# A nanobody against an ASCH domain protein, mutation by mutation

We begin with a nanobody of 113 residues, modelled with all three CDR loops and some of its framework resting against its target, an ASCH domain-containing protein from Elusimicrobiaceae.

Here is the target: MNKLHLPLTYHWFDEIESGRKTCEYRRFTEGWSKRLSRLKKSDLVVFHRGYSSRTITRRIVNIRLVDGWNLPNEVYQFFGRPNESRFFEITFE

And here is the starting binder: QVQLQESGGGLVQAGGSLRLSCAASGNVDSIFIMGWYRQAPGKEREFVAAILRGGFTTYADSVKGRFTISRDNAKNTVYLQMNSLKPEDTAVYYCASNLERYWGQGTQVTVSS

Structure prediction before any mutation:
Amino acid sequence: MNKLHLPLTYHWFDEIESGRKTCEYRRFTEGWSKRLSRLKKSDLVVFHRGYSSRTITRRIVNIRLVDGWNLPNEVYQFFGRPNESRFFEITFE
Amino acid sequence: QVQLQESGGGLVQAGGSLRLSCAASGNVDSIFIMGWYRQAPGKEREFVAAILRGGFTTYADSVKGRFTISRDNAKNTVYLQMNSLKPEDTAVYYCASNLERYWGQGTQVTVSS
């Protein structure tokens, strides 16, 4: 069983902790490809609240590539308006 | 360096099926994602499907439900099962590793009405 560790800002951590947010996005890069490619369904993602010791753990449901044209509006606020680049969409429960 | 070899293209009637294969060789440990793109005459190359080493898959909306990508890790080979083929699926299909880093030479798929 593999674990993916993701540090988050306090705001995004709290959104995930509340259950309001069930997806995370990362740019399609070689580094993220290497980190994500070996993960399987029901592997774990461990979110870290900033640099604190507080964490929450979720089960990975899906990882897929999405076009930057189809991202939710809140993702644009974080990444800016995407060009034609692709993103990993990590879905968890 | 990675080499990719496609096979399995051909001529098929609408509603038919084909299975494409892509065998990878060389530095296969550097391949995190394998997938398929296609290019019809006069159109830009478009994404079809991809599979991550761990098994997660992605499909373009136009093929979702009809195409299935799969991977045989022991053979370093990825397959694209194409069902319910339509004339709009006619294209040269390219295998790509890390989606755009390495490309095969392409295999022609022609779907007649």

All the structures and binding effects that follow are computed, and none is measured. Residues are numbered sequentially along each chain, without an antibody numbering scheme.

In CDR1, F32 lies against the target's helical S33 and K34, while I33 meets target F28 and F88. In CDR2, R53 and G54 hydrogen-bond to target S37, backbone to backbone, and F56 settles between the target's L39–K41 loop and I60–I63 strand. In CDR3, E100 and R101 form salt bridges with target R86 and E30, respectively.

Each step mutates the best design so far, which we call the template. Mutations carry forward only when they improve on it.

## F32→I and E100→K

The F32→I, E100→K variant should, by prediction, bind the target far less tightly than the template. No reliable pose emerges, so we reason from the old contacts. Isoleucine removes the ring lying on target S33 and K34, and lysine reverses the charge facing target R86. Repulsion is plausible, but we cannot separate the two effects.

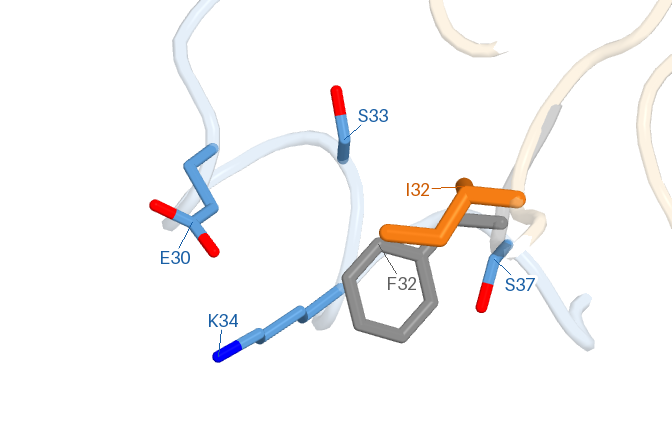
F32→I beside target E30, S33, K34 and S37, with the old side chain in gray, the new one in orange and target residues in blue. Each close-up shows one of several predicted models, with close polar atoms joined by dashes; a bond that most other predictions lack is treated as absent in the text.

## G54→E and F56→Q

Applied to this binder, G54→E and F56→Q are predicted to be very detrimental to binding. The variant has no convincing placement. A side chain at 54 may disturb the backbone bond to target S37, while polar glutamine may be a poor substitute for the ring between the target's loop and strand.

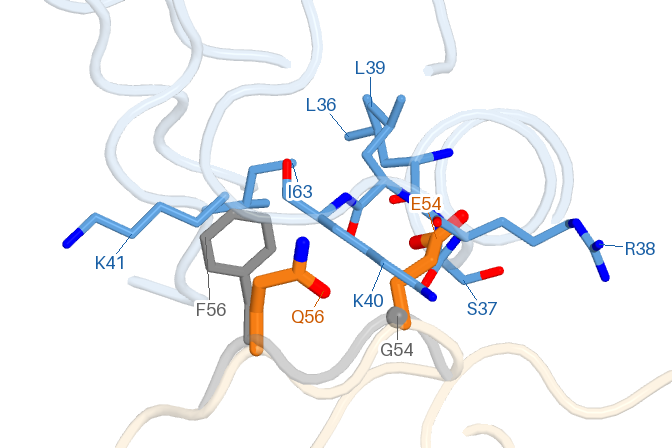
G54→E and F56→Q, laid onto the template's pose, near target L36 through K41 and I63.

## F32→W and G54→D

We alter the binder by F32→W and G54→D, and its predicted grip loosens sharply. Where it would sit is uncertain. Tryptophan could crowd target S33 and K34, or aspartate could hinder the close approach that glycine makes to target S37.

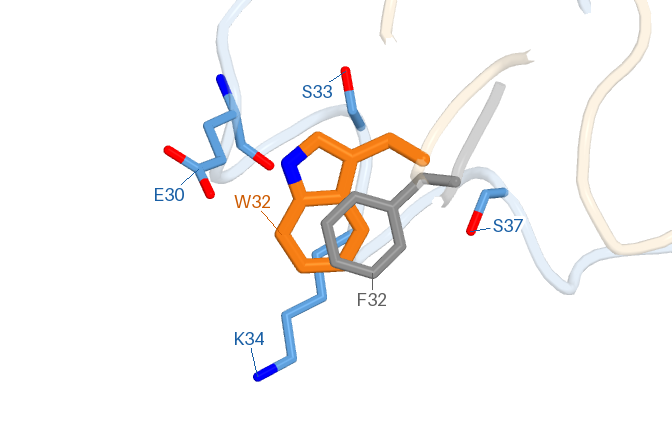
F32→W with target E30, S33, K34 and S37.

## F32→I and R53→K

The F32→I, R53→K variant is predicted to bind less avidly than the template. Binder I32 still touches target S33 and K34, and adds S37. Binder K53 keeps the backbone bond to target S37 and sheds the close approach to like-charged target R38. These changes look harmless, so the contacts leave the loss unexplained.

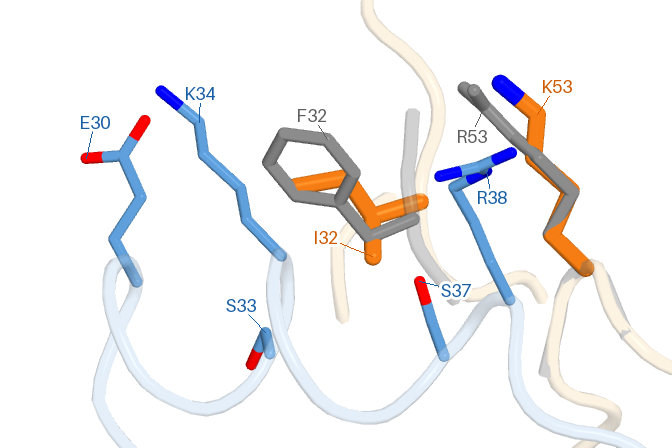
F32→I and R53→K beside target E30, S33, K34, S37 and R38.

## F32→Y and F56→Y

For the F32→Y, F56→Y variant, predicted affinity stays about level with the template's. Both rings keep nearly the same neighbours. Binder Y56 loses target V61 but hydrogen-bonds to the backbone of target K40 and K41, and binder L99 picks up target R86. The pair seems tolerated, yet the added bonds bring no net gain, so we keep the phenylalanines.

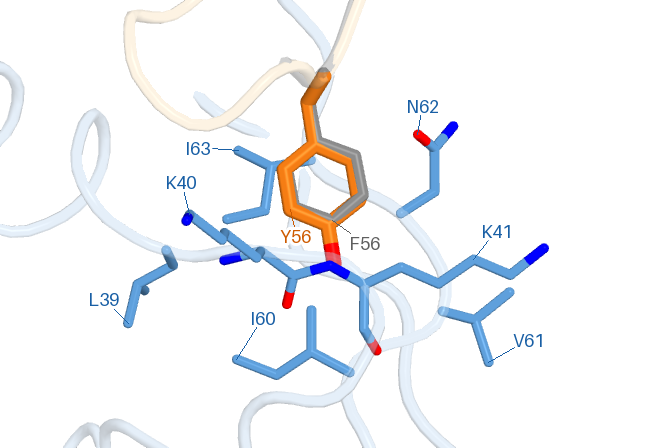
F56→Y among target L39 through K41 and I60 through I63.

## G54→A and F56→L

With G54→A and F56→L, the binder is expected to hold the target much less tightly. The modelling settles on no dependable pose. Even a methyl group may be unwelcome beside target S37, and leucine, though hydrophobic, lacks the broad, flat face of binder F56. Either could be responsible.

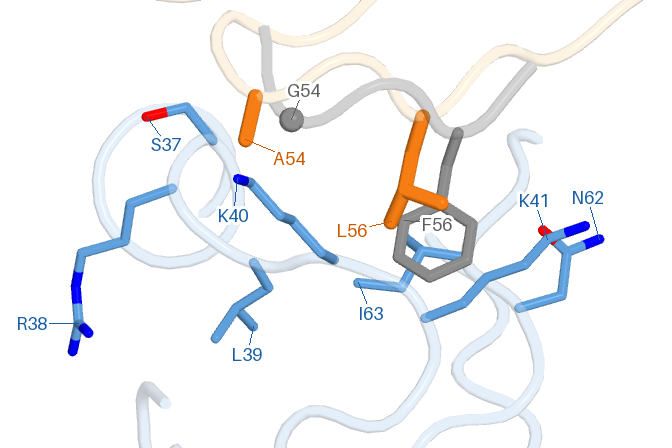
G54→A and F56→L near target S37 through K41, N62 and I63.

## I33→M and L52→I

Together, I33→M and L52→I are predicted to harm binding severely. In the template, I33 meets target F28 and F88, and L52 meets target S37 and I63. The variant cannot be placed with confidence. Since both replacements remain hydrophobic, we might infer that shape matters at one or both sites.

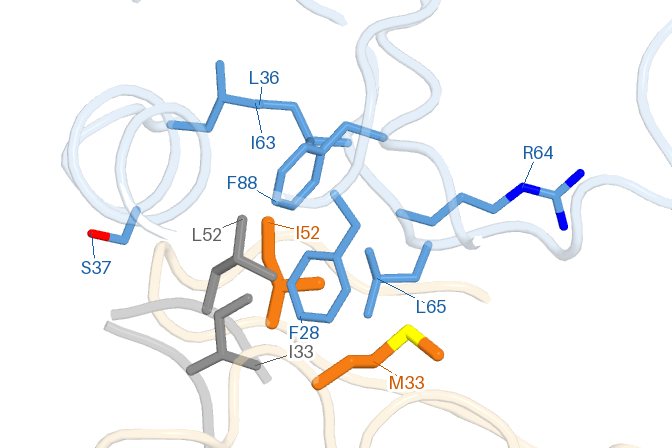
I33→M and L52→I with target residues including F28, S37, I63 and F88.

## I33→L and L52→F

Now the binder takes I33→L and L52→F, and its modelled grip is greatly weakened. We have no trustworthy new contacts to inspect. Moving the branch at 33 may spoil the fit against target F28 and F88, or a ring at 52 may be too bulky beside target S37 and I63.

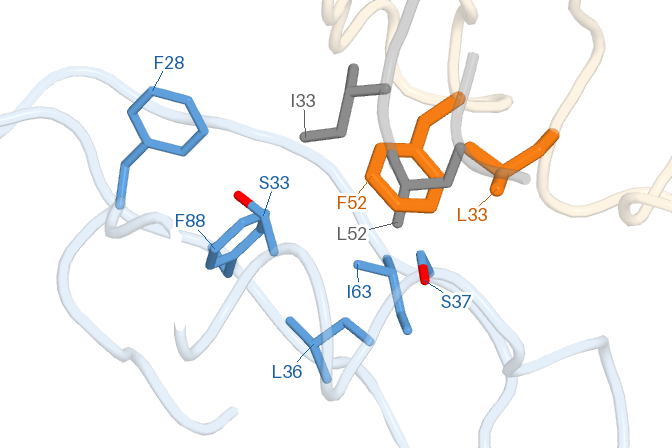
I33→L and L52→F beside target F28, S33, L36, S37, I63 and F88.

## L52→M and F56→H

The L52→M, F56→H variant is expected to bind far less avidly than the template. Its pose is unresolved. Histidine offers the target's loop and strand a smaller, more polar ring, while methionine brings a more flexible chain to target S37 and I63. Both could weaken the packing of CDR2.

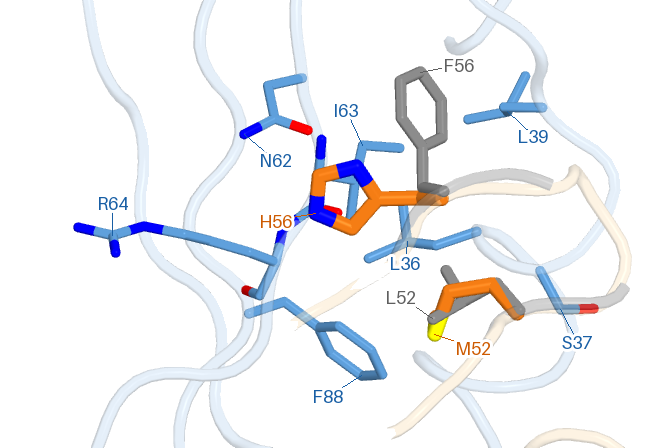
L52→M and F56→H, laid onto the template's pose, near target residues including S37, L39, N62 and I63.

## F56→V and T57→P

With F56→V and T57→P, computed affinity falls steeply. No clear binding arrangement appears. Valine is probably too short to span the site that binder F56 fills. Binder T57 only grazes target I63 and R64, but proline restricts the backbone and could displace its neighbours.

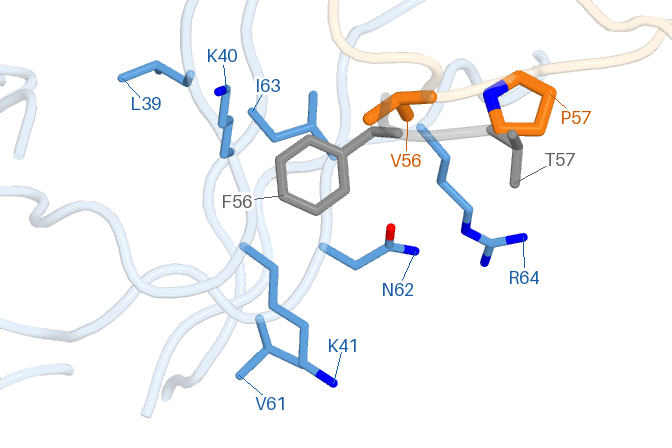
F56→V and T57→P near target L39 through K41 and V61 through R64.

## F32→L and T58→E

As modelled, the F32→L, T58→E variant should bind much more weakly than the template. Binder T58 rests on target R64 and L65 and hydrogen-bonds to the latter's backbone. You might imagine glutamate pairing with that arginine, but no credible pose supports the idea. Burying a charge there, or losing the ring at 32, may be costly.

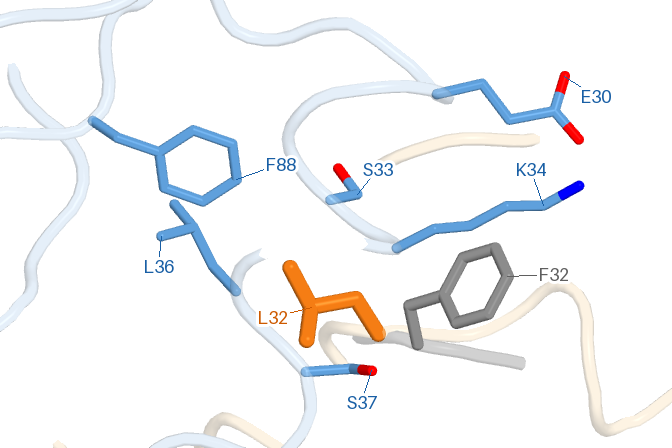
F32→L with target E30, S33, K34, L36, S37 and F88.

## F32→L and F56→Y

Applied to the template, F32→L and F56→Y are predicted to be strongly detrimental. The binder's placement is again uncertain. Recall that F56→Y is tolerated alongside F32→Y. The two variants differ only at 32, which suggests that, in this setting, tyrosine suits the target helix at S33 and K34 much better than leucine does.

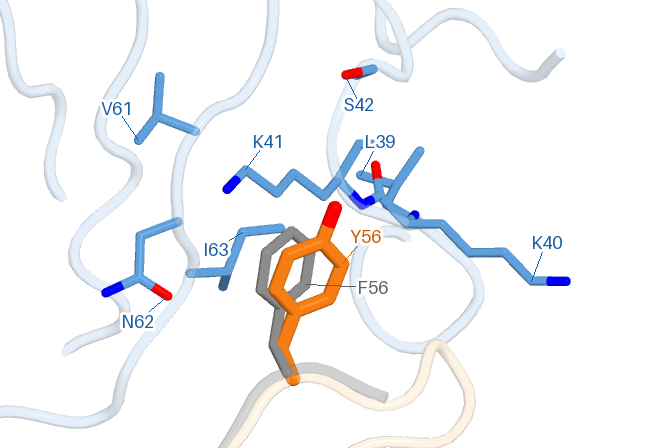
F56→Y, laid onto the template's pose, beside target L39 through S42 and V61 through I63.

## F56→I and R101→K

The binder is altered by F56→I and R101→K, and its expected hold slackens greatly. Binder K101 preserves the salt bridge to target E30, but I56 retains only target K40 and I63 from the ring's broad footprint. Packing shifts elsewhere too: binder I33 leaves target F88, binder L99 trades target L65 for T29, and binder F47 reaches target L65. The smaller footprint at 56 is the likelier cause, though it is not isolated.

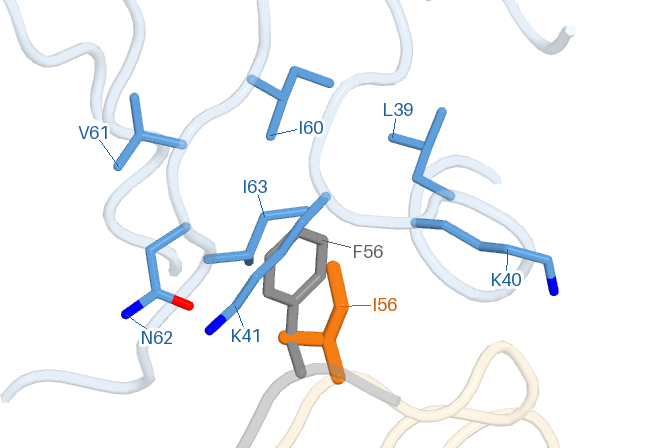
F56→I among target L39 through K41 and I60 through I63.

## T58→L and L99→I

The T58→L, L99→I variant is predicted to bind far more avidly, and it becomes our template. Position 58 gives up its packing and hydrogen bond with target L65, and now lies against target I63, R64 and F88. Position 99 also leaves target L65, keeping target F28 and adding T29 and E30.

The surroundings adjust. Binder F47 gains target F28 and L65, and binder I33 exchanges target F88 for S33. Binder Y37 loses its hydrogen bond to target R86, and binder F56 loses target V61. A reasonable reading is that better hydrophobic packing outweighs the lost polar bonds, although this step alone cannot divide the credit.

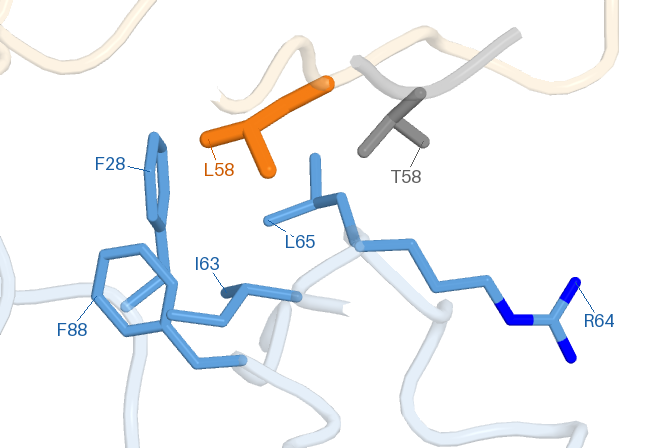
T58→L with target F28, I63, R64, L65 and F88.

## F56→Y and I99→G

For the F56→Y, I99→G variant, predicted affinity drops far below the new template's. No pose is well supported. Glycine removes the side chain covering target F28, T29 and E30, and may make CDR3 floppier. Tyrosine at 56 is tolerated in one earlier pairing, so glycine is the stronger suspect, without being proven the cause.

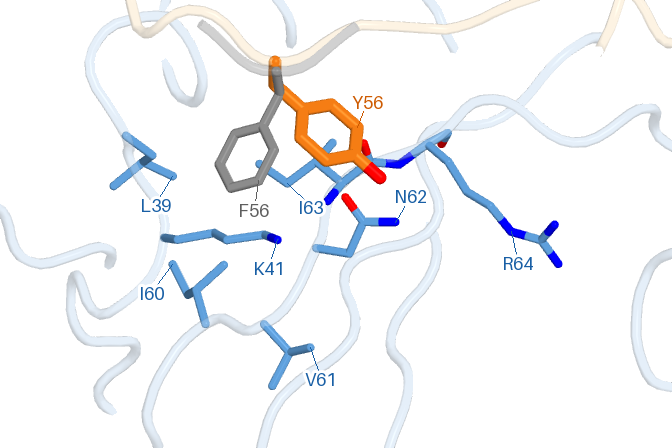
F56→Y, laid onto the template's pose, near target L39, K41 and I60 through R64.

## T57→L and I99→L

The T57→L, I99→L variant is expected to bind more tightly than the template, and we carry both mutations forward. Position 99 returns to leucine while staying on target F28, T29 and E30. Binder L57, like the threonine before it, only brushes target I63 and R64. Binder L58 loses target I63, and binder N98 and R101 lose packing against target E30, so the contacts do not account for the gain. We do learn that isoleucine at 99 is dispensable here, which points toward L58 as the lasting benefit from the earlier pair.

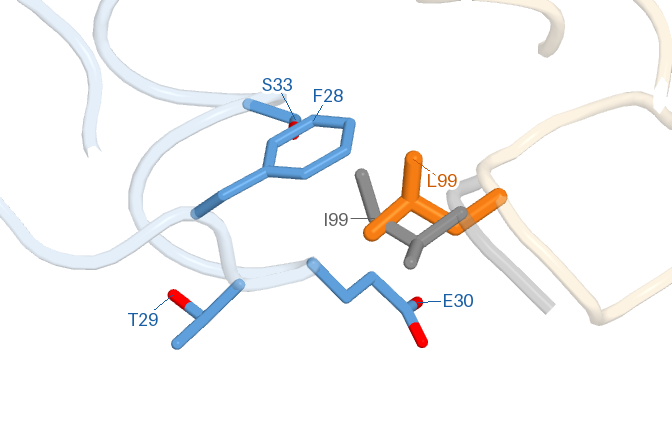
I99→L beside target F28, T29, E30 and S33.

## L52→H and F56→W

In this template, L52→H and F56→W are predicted to damage binding badly. Locally, things look attractive: binder H52 keeps target S37, reaches F88 and hydrogen-bonds to S33, while binder W56 adds bonds to the backbone of target L36 and L39. But binder I33 comes away from target F28 and S33, and binder R53 loses its backbone bond to target S37. The new rings may win their contacts by pushing neighbours out of place.

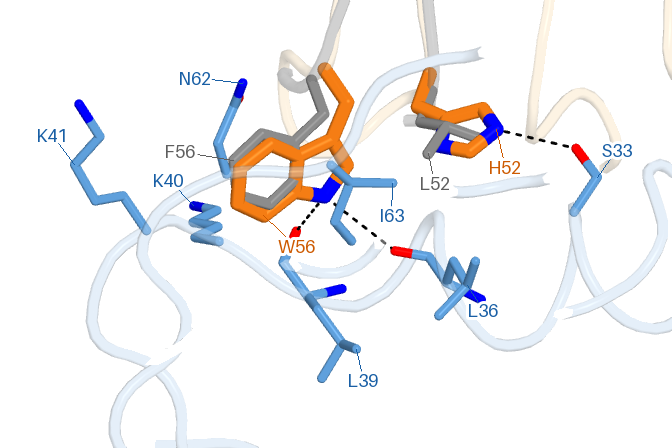
L52→H and F56→W with target S33, L36, L39 through K41, N62 and I63.

## F32→N and L99→V

We change the binder by F32→N and L99→V, and its predicted grip stays much as it is. Asparagine keeps target K34 and S37 but gives up E30 and S33, while valine retains leucine's partners. Binder L52 shifts from target S37 to F88, binder L58 regains target I63, and binder N98 regains target E30, perhaps compensating. A ring at 32 therefore seems optional in this setting. The template stands.

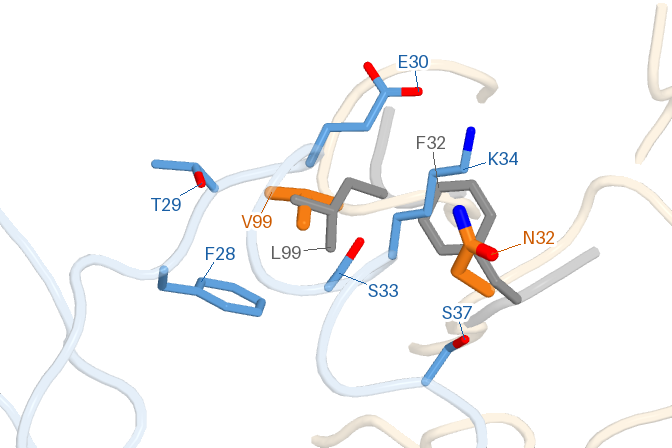
F32→N and L99→V near target F28 through E30, S33, K34 and S37.

## Y59→P and N98→G

The Y59→P, N98→G variant is expected to bind far less avidly than the template. Position 59 loses a faint contact with target L65, position 98 still skims target E30, and binder L52 gains target L36. Such small changes hardly explain the result. Proline may distort the strand carrying binder L58, or glycine may unsettle CDR3.

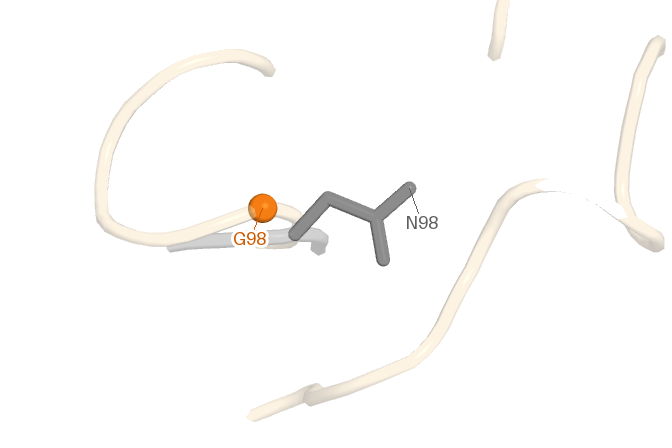
N98→G, with no target residue close enough to be drawn.

## The resulting design: T57→L and T58→L

The best design overall comes from the T57→L, I99→L step and is predicted to bind far better than the start. Because position 99 changes and then changes back, only T57→L and T58→L remain.

Here is its sequence: QVQLQESGGGLVQAGGSLRLSCAASGNVDSIFIMGWYRQAPGKEREFVAAILRGGFLLYADSVKGRFTISRDNAKNTVYLQMNSLKPEDTAVYYCASNLERYWGQGTQVTVSS

Its interface is modelled with confidence and draws on the framework as well as the loops. Binder F47 lies against target F28, L65 and R86, binder D61 hydrogen-bonds to target N70, and binder K64 bonds to the backbone of target L65.

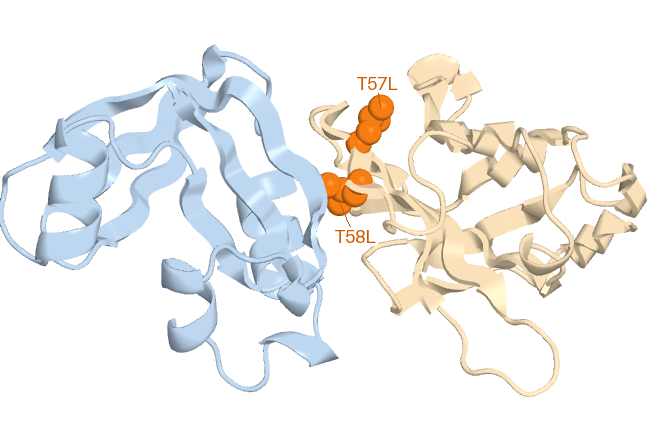
The whole final complex, with the target in pale blue, the binder in pale orange and the side chains from T57→L and T58→L as orange spheres.

## What this target wants from a binder

The predictions favor hydrophobic cover over target F28, L65 and F88, supplied by binder I33, F47 and L58, along with a branched aliphatic residue at 99, where leucine, isoleucine and valine all appear workable. Leucine at 57 belongs to the best combination, though its role is unclear.

They also favor a six-membered aromatic ring at binder position 56, between the target's loop and strand, and an R53–G54 backbone bonded to target S37 with binder L52 alongside. Binder 101 keeps a positive charge facing target E30. Binder 32 depends on context: phenylalanine serves, tyrosine and asparagine are tolerated in particular pairings, and leucine, isoleucine and tryptophan appear only in variants predicted to be weaker.

Because the mutations come in pairs, the warnings are provisional. In the binder, the predictions discourage adding a side chain at 54, replacing I33 or L52, shrinking 56 or enlarging it to tryptophan, placing glutamate at 58 or lysine at 100, and introducing proline at 57 or 59 or glycine at 98 or 99. Across these steps, they favor well-fitted packing over extra hydrogen bonds.